# Mutating an antibody Fv against a Rieske domain-containing protein

The target was a Rieske domain-containing protein from Streptomycetaceae.

Target sequence: MSPFRRERPPVCLGPLASLPEDVPTRVGTSPPVAILRHGDTVHVFEDRCPHAGAILSRGTLTNEHLTCPAHKATFEIATGRSLGPIPCRPLRTYKSWTENNLVYHSPSPRPTRKSNASPCPNQP

Starting antibody Fv: VH: QVQLVQSGAEVKKPGASVKVSCKAFGYTNLFQDLHWVRQAPGQGLEWVGWITPLFAKTNYAQKFQGRVTMTRDTSISTAYMELSRLRSDDTAVYYCAREMPSQGERDIWGQGTMVTVSS VL: DIQMTQSPSSVSASVGDRVTIACRASESIGVSLNWYQQRPGKAPQLLIYAADNLQSGVPSRFSGSGSGTDFTLTINSLQPEDFATYYCQQEFSDLWTFGGGTKLEIK

Modelled complex:
Amino acid sequence: MSPFRRERPPVCLGPLASLPEDVPTRVGTSPPVAILRHGDTVHVFEDRCPHAGAILSRGTLTNEHLTCPAHKATFEIATGRSLGPIPCRPLRTYKSWTENNLVYHSPSPRPTRKSNASPCPNQP
Amino acid sequence: QVQLVQSGAEVKKPGASVKVSCKAFGYTNLFQDLHWVRQAPGQGLEWVGWITPLFAKTNYAQKFQGRVTMTRDTSISTAYMELSRLRSDDTAVYYCAREMPSQGERDIWGQGTMVTVSS
Amino acid sequence: DIQMTQSPSSVSASVGDRVTIACRASESIGVSLNWYQQRPGKAPQLLIYAADNLQSGVPSRFSGSGSGTDFTLTINSLQPEDFATYYCQQEFSDLWTFGGGTKLEIK
């Protein structure tokens, strides 16, 4: 029986050293995501505010809380939890990790078996 | 202190191709999308497409599908826009522009590249 | 595709005047609307993002408003350096669409 559905492999997002510390950085994936580096920890989340579709990575980051530039919807980046004041669905987040100074993320639920990571795109 | 520097002006005949380069100096962030925008003499701004340098993923305006190719060479921090089968109405200044990355940072535009298509 | 319509196409005004420029989207774009200024012979520069957020370094006499389909750029107390062409631009979709521009001429 041919598999007609399979787990998507992890995607390499590039060298950890290329990411600015504590600056949300948009990636033009489909759908677009943002990356936030804090030390050796990396968070990957959707980069479109659930409330009105503004680019979330252009918002204000304070103590791991990201506030949308439009209507000030605020999210806890580590969990995607909506912190108000505007009611929103949780921000979608993605499993991410670092390996050999490269950043990876899973575009689907956590892997259930050995992953076949895609090669990183060209590095700087 | 990021700067985008584009290749020099080009004069082409109809039916030819042109490849415009856009080199980034200073901080290079391969994650940020790079846009190409053109402006015909005396006309408004027209979006051509974008490329995400990290993935080489592209998105082109429908008007340019099949005629434009955007590429990059991350080892030299340079992006390219190639437009084929040129027509006289492709005469324009072509800009590269970095998408605004985060609050407090300014958008960055190249100086523009004049492409003239004449017989 | 989302179309952006600007009005007026040109404005002639005096230093100190208040000028209002309108932009309409063909369908709702939420607040995903930017305003650019382009001085003659120069590349465009971002003035306002997400409808009403003033870009760093932009004078406070500039302001933006609107959501959905109707947006406005206002310049209070017009200055000589404000002579330029102004463009609205949507980024609600994954592509950019610019308005036709408004040329502001200082009397």

All structures and binding effects here were predicted by computation, and none was measured in an experiment.

Design 1. The variant with H:N29Q, L:N34Y and L:D94E was predicted to bind about as strongly as the starting design. (H: and L: mark the antibody's heavy and light chains, target residues have no prefix, and each chain is numbered sequentially.) H:N29 and L:D94 had only grazed the target, and their replacements found no lasting contact. L:Y34 brushed I55 as well as R58, while H:F31 lost its packing against V27. The starting design was retained.

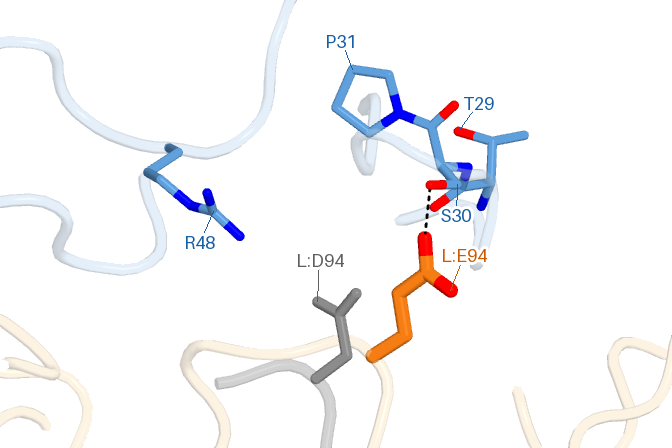
L:D94E near target T29, S30, P31 and R48, with the old side chain gray, the new one orange and target residues blue. These views use one predicted model apiece and draw its polar contacts as dashes; a bond that most other predictions lack is treated as absent in the text.

Design 2. The predicted affinity conferred by H:L54F, H:M100T and L:G30S exceeded that of the starting design. H:L54 had rested on L13 and G14, whereas the broader phenylalanine covered C12, G14 and P15. H:T100 kept the packing against R58 and hydrogen bonded to it through its own backbone. L:S30 settled against A54, where glycine had only skimmed A52. Together these gains may have outweighed a lost salt bridge between H:E99 and R26. All three mutations were carried forward.

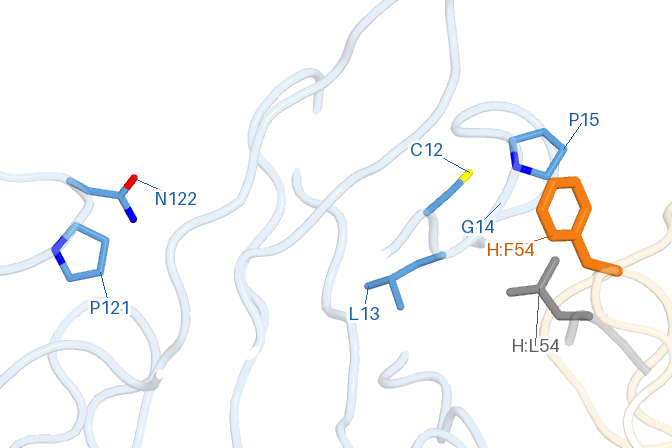
H:L54F beside target C12, L13, G14 and P15.

Design 3. H:S102D and L:Y49F left the modelled hold on the target far looser than in the best design so far. H:S102 had hydrogen bonded to the backbone of P24 and S57, while L:Y49 had hardly reached R58. Aspartate cannot donate a hydrogen bond as serine does, which may have mattered, but the variant could not be placed reliably on the target. Neither mutation was kept.

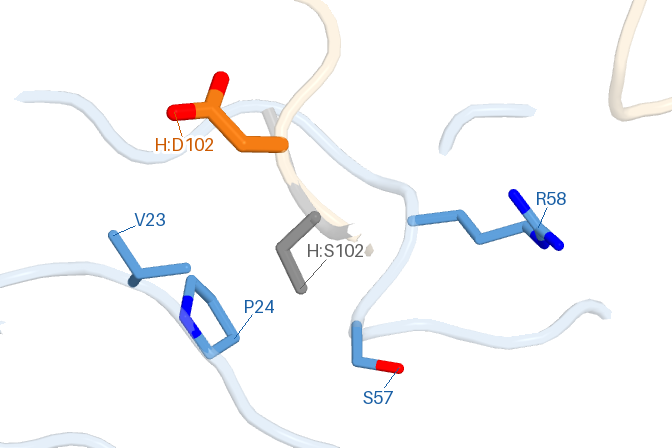
H:S102D with target V23, P24, S57 and R58.

Design 4. The H:F55L and H:K57E variant was predicted to bind far more strongly than the best design so far. H:F55 had lain against C12 and L13, and the smaller leucine kept only L13. H:K57 had hydrogen bonded to the G28 backbone, which glutamate merely brushed. These thinner contacts do not explain so large a gain. Both mutations were carried forward.

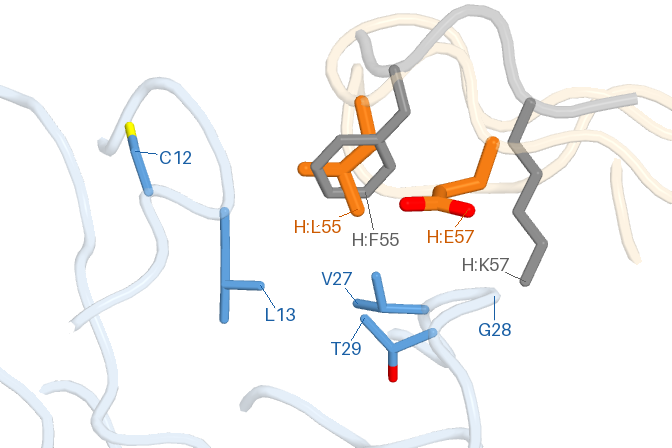
H:F55L and H:K57E near target C12, L13 and G28.

Design 5. The computed affinity with L:V31I and L:Y49E trailed that of the best design so far. Isoleucine sat on P69 and A70 as valine had. Glutamate, like the tyrosine before it, stayed at the fringe of R58, forming no salt bridge despite its opposite charge. The cost may have been indirect, since L:A50 came away from P69 and H:S102 lost its bond to the S57 backbone. The pair was dropped.

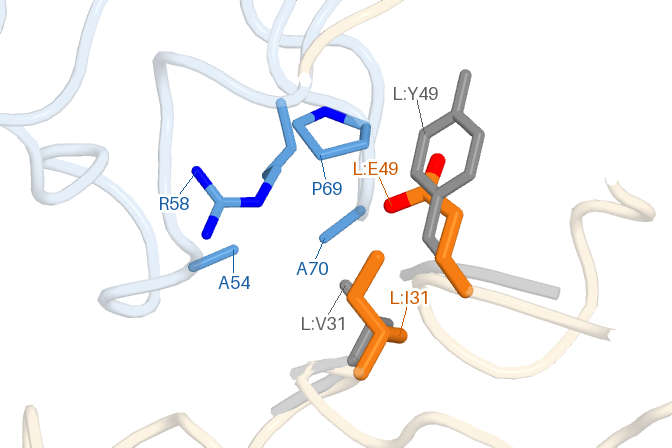
L:V31I and L:Y49E with target A54, R58, P69 and A70.

Design 6. H:T100L and L:D94E loosened the predicted hold relative to the best design so far. Leucine preserved the backbone hydrogen bond to R58 but lost threonine's packing there. By now L:D94 formed salt bridges with R26 and R48, and the longer glutamate gave these up, retaining only the contact with P32. Side-chain length therefore seemed to matter here in a way it had not in design 1, when there were no such bridges to lose. Neither mutation was retained.

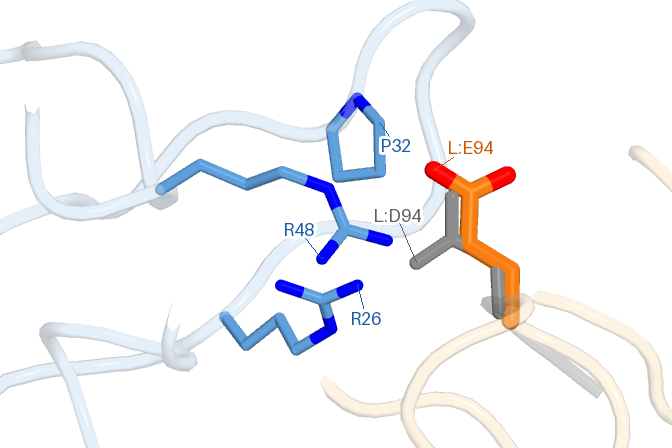
L:D94E among target R26, P32 and R48.

Design 7. The variant combining H:N29F, H:D33A and L:D94E was predicted to bind far less strongly than the best design so far. Each mutation removed polar contacts: the hydrogen bond from H:N29 to T25, that from H:D33 to the G28 backbone, and the salt bridges from L:D94 to R26 and R48. The new phenylalanine found no stable partner, and neighbouring H:L30 let go of S18. The loss could not be assigned to any one mutation, and the set was discarded.

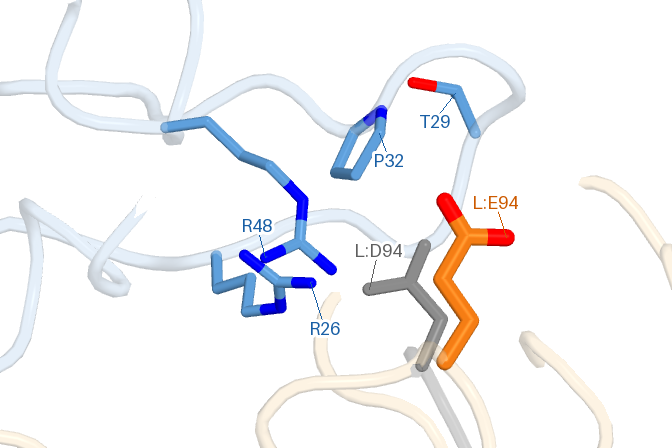
L:D94E with target R26, T29, P32 and R48.

Design 8. The expected affinity with H:N29F, H:D33A and H:Q103R fell far below that of the best design so far. Glutamine had lightly touched G59, T60 and L61, whereas H:R103 leaned on R58 and hydrogen bonded to T60. Yet the hydrogen bonds of H:N29 and H:D33 vanished again, as did the contacts between H:L30 and S18. A similar drop with L:D94 intact suggested trouble in the first heavy-chain loop. None of the three was kept.

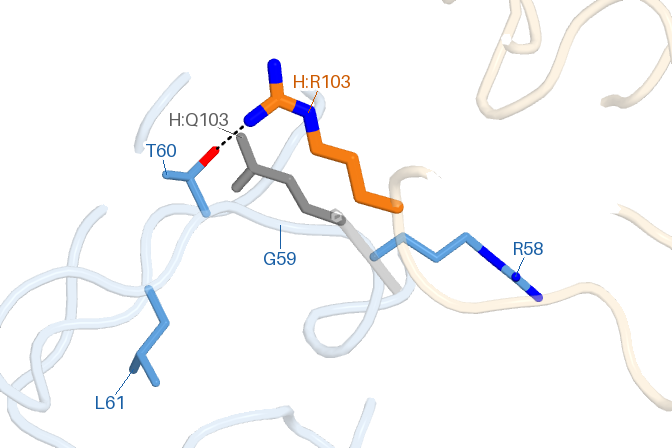
H:Q103R beside target R58, G59, T60 and L61.

Design 9. H:N29S, H:Q103P and L:S32N left the modelled grip looser than in the best design so far. L:N32 turned serine's faint contacts into packing against A54 and I55, with hydrogen bonds to the backbone of G53 and I55, and H:P103 rested on R58. However, the shorter H:S29 lost the hydrogen bond to T25, H:L30 lost its bond to S18, and L:S30 and L:V31 left A54 and P69, respectively. The new contacts apparently did not repay those losses, and the mutations were dropped.

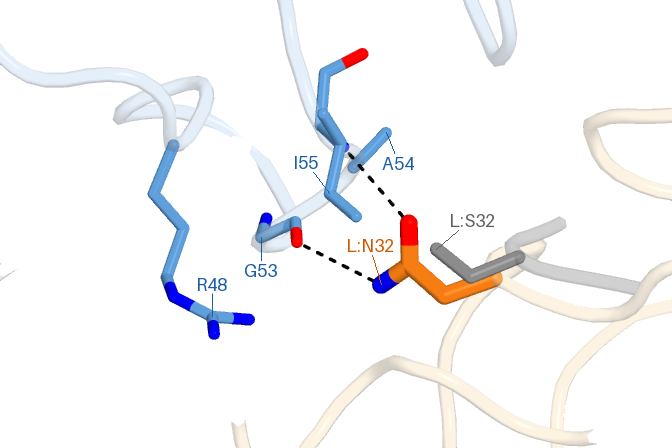
L:S32N near target R48, G53, A54 and I55.

Design 10. The H:L30Y variant was computed to bind less strongly than the best design so far. Leucine had fitted against P15 and S18, with its backbone hydrogen bonded to S18. Tyrosine kept only P15, which suggested that its bulkier ring kept the loop from seating against S18. A salt bridge gained between H:E99 and R26 did not appear to compensate, and leucine stayed.

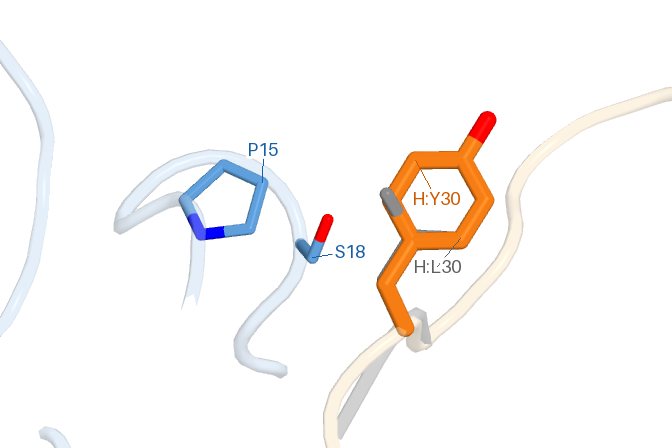
H:L30Y beside target P15 and S18.

Design 11. The predicted affinity with H:Y27V, H:T52H and L:S30I roughly equalled that of the best design so far. H:Y27 had lain against S18 and P20 and bonded to the S18 backbone, while valine only grazed A17. Histidine, like H:T52 before it, made little contact. L:I30 extended serine's packing from A54 to A52 and G53, but H:F54 and H:L55 lost L13. Gains and losses may have cancelled, and nothing was carried forward.

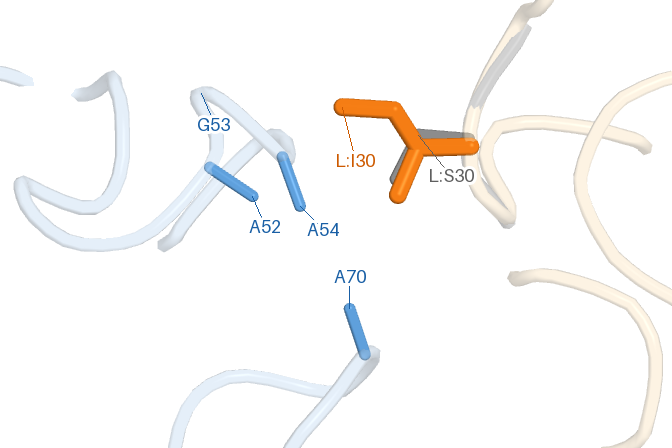
L:S30I with target A52, G53, A54 and A70.

Design 12. H:D33A alone tightened the predicted hold relative to the best design so far. Alanine gave up aspartate's hydrogen bond to the G28 backbone, but H:T52 and the backbone of H:F31 now bonded there, and H:Q32 packed against T25. A small, uncharged side chain probably let its neighbours settle closer. This also made H:N29F the likelier shared liability in designs 7 and 8, although it was never tried alone. H:D33A was carried forward.

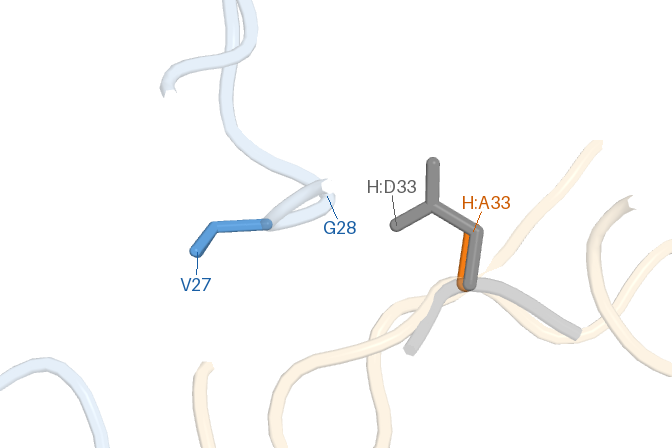
H:D33A next to target V27 and G28.

Design 13. The variant with H:P101T, H:S102F and L:D94E was predicted to bind less strongly than the best design so far. H:T101 scarcely met R58, much like proline. H:F102 lay against V23 but, lacking serine's hydroxyl, lost the hydrogen bonds to the backbone of P24 and S57. L:E94 again failed to bridge to R26 and R48. Added nonpolar contact seemed a poor substitute for these polar ones, and the set was discarded.

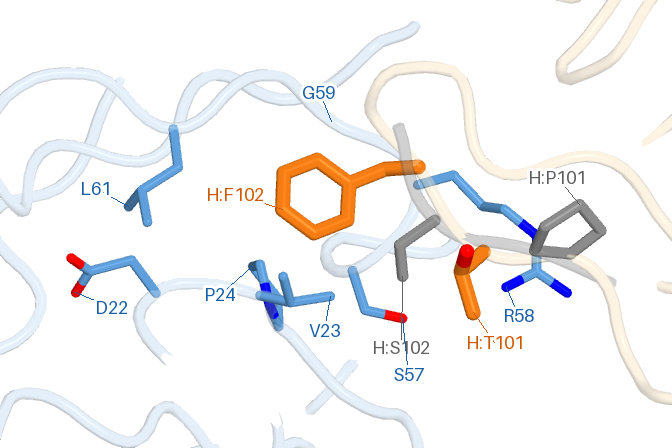
H:S102F and H:P101T near target V23, P24, S57 and R58.

Design 14. The modelled affinity conferred by H:W50Q, H:E99R and L:E91V lagged far behind that of the best design so far. H:E99 had formed salt bridges with R26 and R58, and arginine instead put a positive charge beside R58. L:V91 bonded to R58 through its backbone but lost glutamate's salt bridge to it and the packing against I55. Glutamine also surrendered tryptophan's coverage of G28 and T29. Charge repulsion and lost packing probably both contributed, and none of the mutations was kept.

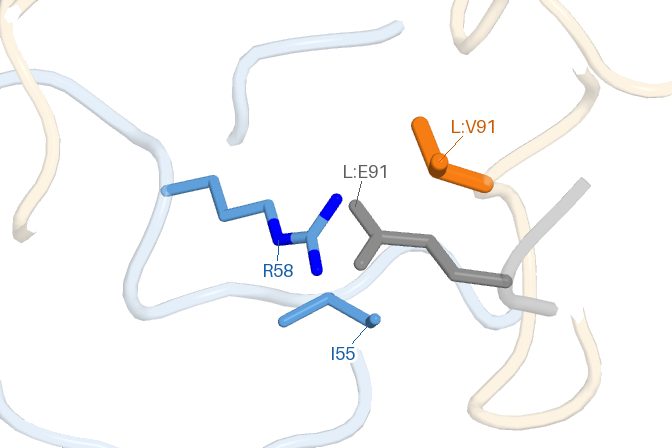
L:E91V beside target I55 and R58.

Design 15. H:T28Q and H:E105M left the predicted hold about as it was in the best design so far. Glutamine only skimmed S18, as threonine had, and methionine took over glutamate's packing against V23, suggesting that this contact did not depend on charge. Neither mutation was adopted.

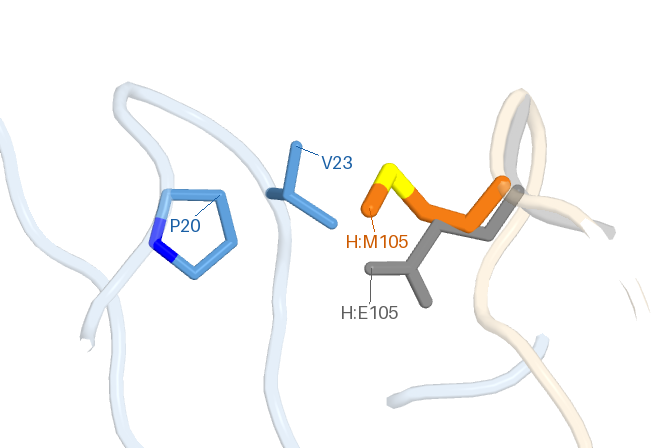
H:E105M near target P20 and V23.

The best design overall was design 12, carrying H:D33A, H:L54F, H:F55L, H:K57E, H:M100T and L:G30S. It was predicted to bind far more strongly than the start, and its interface was modelled with confidence.

Final sequence: VH: QVQLVQSGAEVKKPGASVKVSCKAFGYTNLFQALHWVRQAPGQGLEWVGWITPFLAETNYAQKFQGRVTMTRDTSISTAYMELSRLRSDDTAVYYCARETPSQGERDIWGQGTMVTVSS VL: DIQMTQSPSSVSASVGDRVTIACRASESISVSLNWYQQRPGKAPQLLIYAADNLQSGVPSRFSGSGSGTDFTLTINSLQPEDFATYYCQQEFSDLWTFGGGTKLEIK

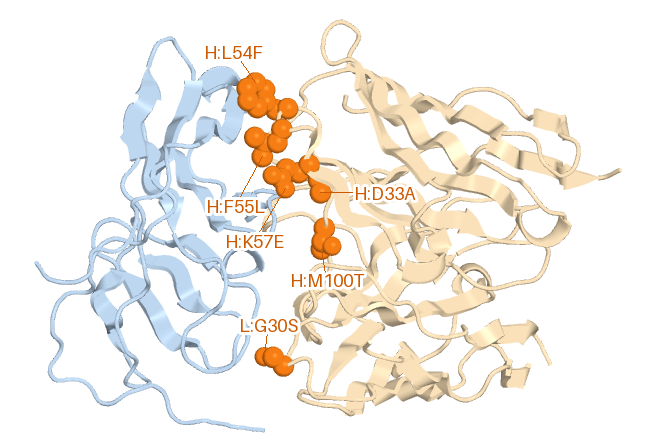
The whole final complex, with the target pale blue, the antibody pale orange and side chains that differ from the start as orange spheres.

Against this target, the predictions favored nonpolar side chains over the patch around L13, G14 and P15. H:F31 lay there and reached on to L19, V27, I35 and V103, flanked by H:L30, H:F54 and H:L55. Aromatic H:Y27 covered S18 and P20, and H:W50 covered G28 and T29. The models also favored acids facing the target's arginines: H:E99 for R26 and R58, L:E91 for R58, and the short L:D94 for R26 and R48. Small polar residues supplied hydrogen bonds, H:N29 to T25 and H:S102 to the backbone of P24 and S57, while H:A33 appeared to leave room beside G28. H:L55 and H:E57 were strongly favored as a pair, for reasons the contacts left unclear.

The predictions disfavored designs that put aromatic rings in place of H:N29, H:L30 or H:S102, lengthened L:D94 once its salt bridges had formed, or replaced the acids around R58, although only H:L30Y among these was tried alone.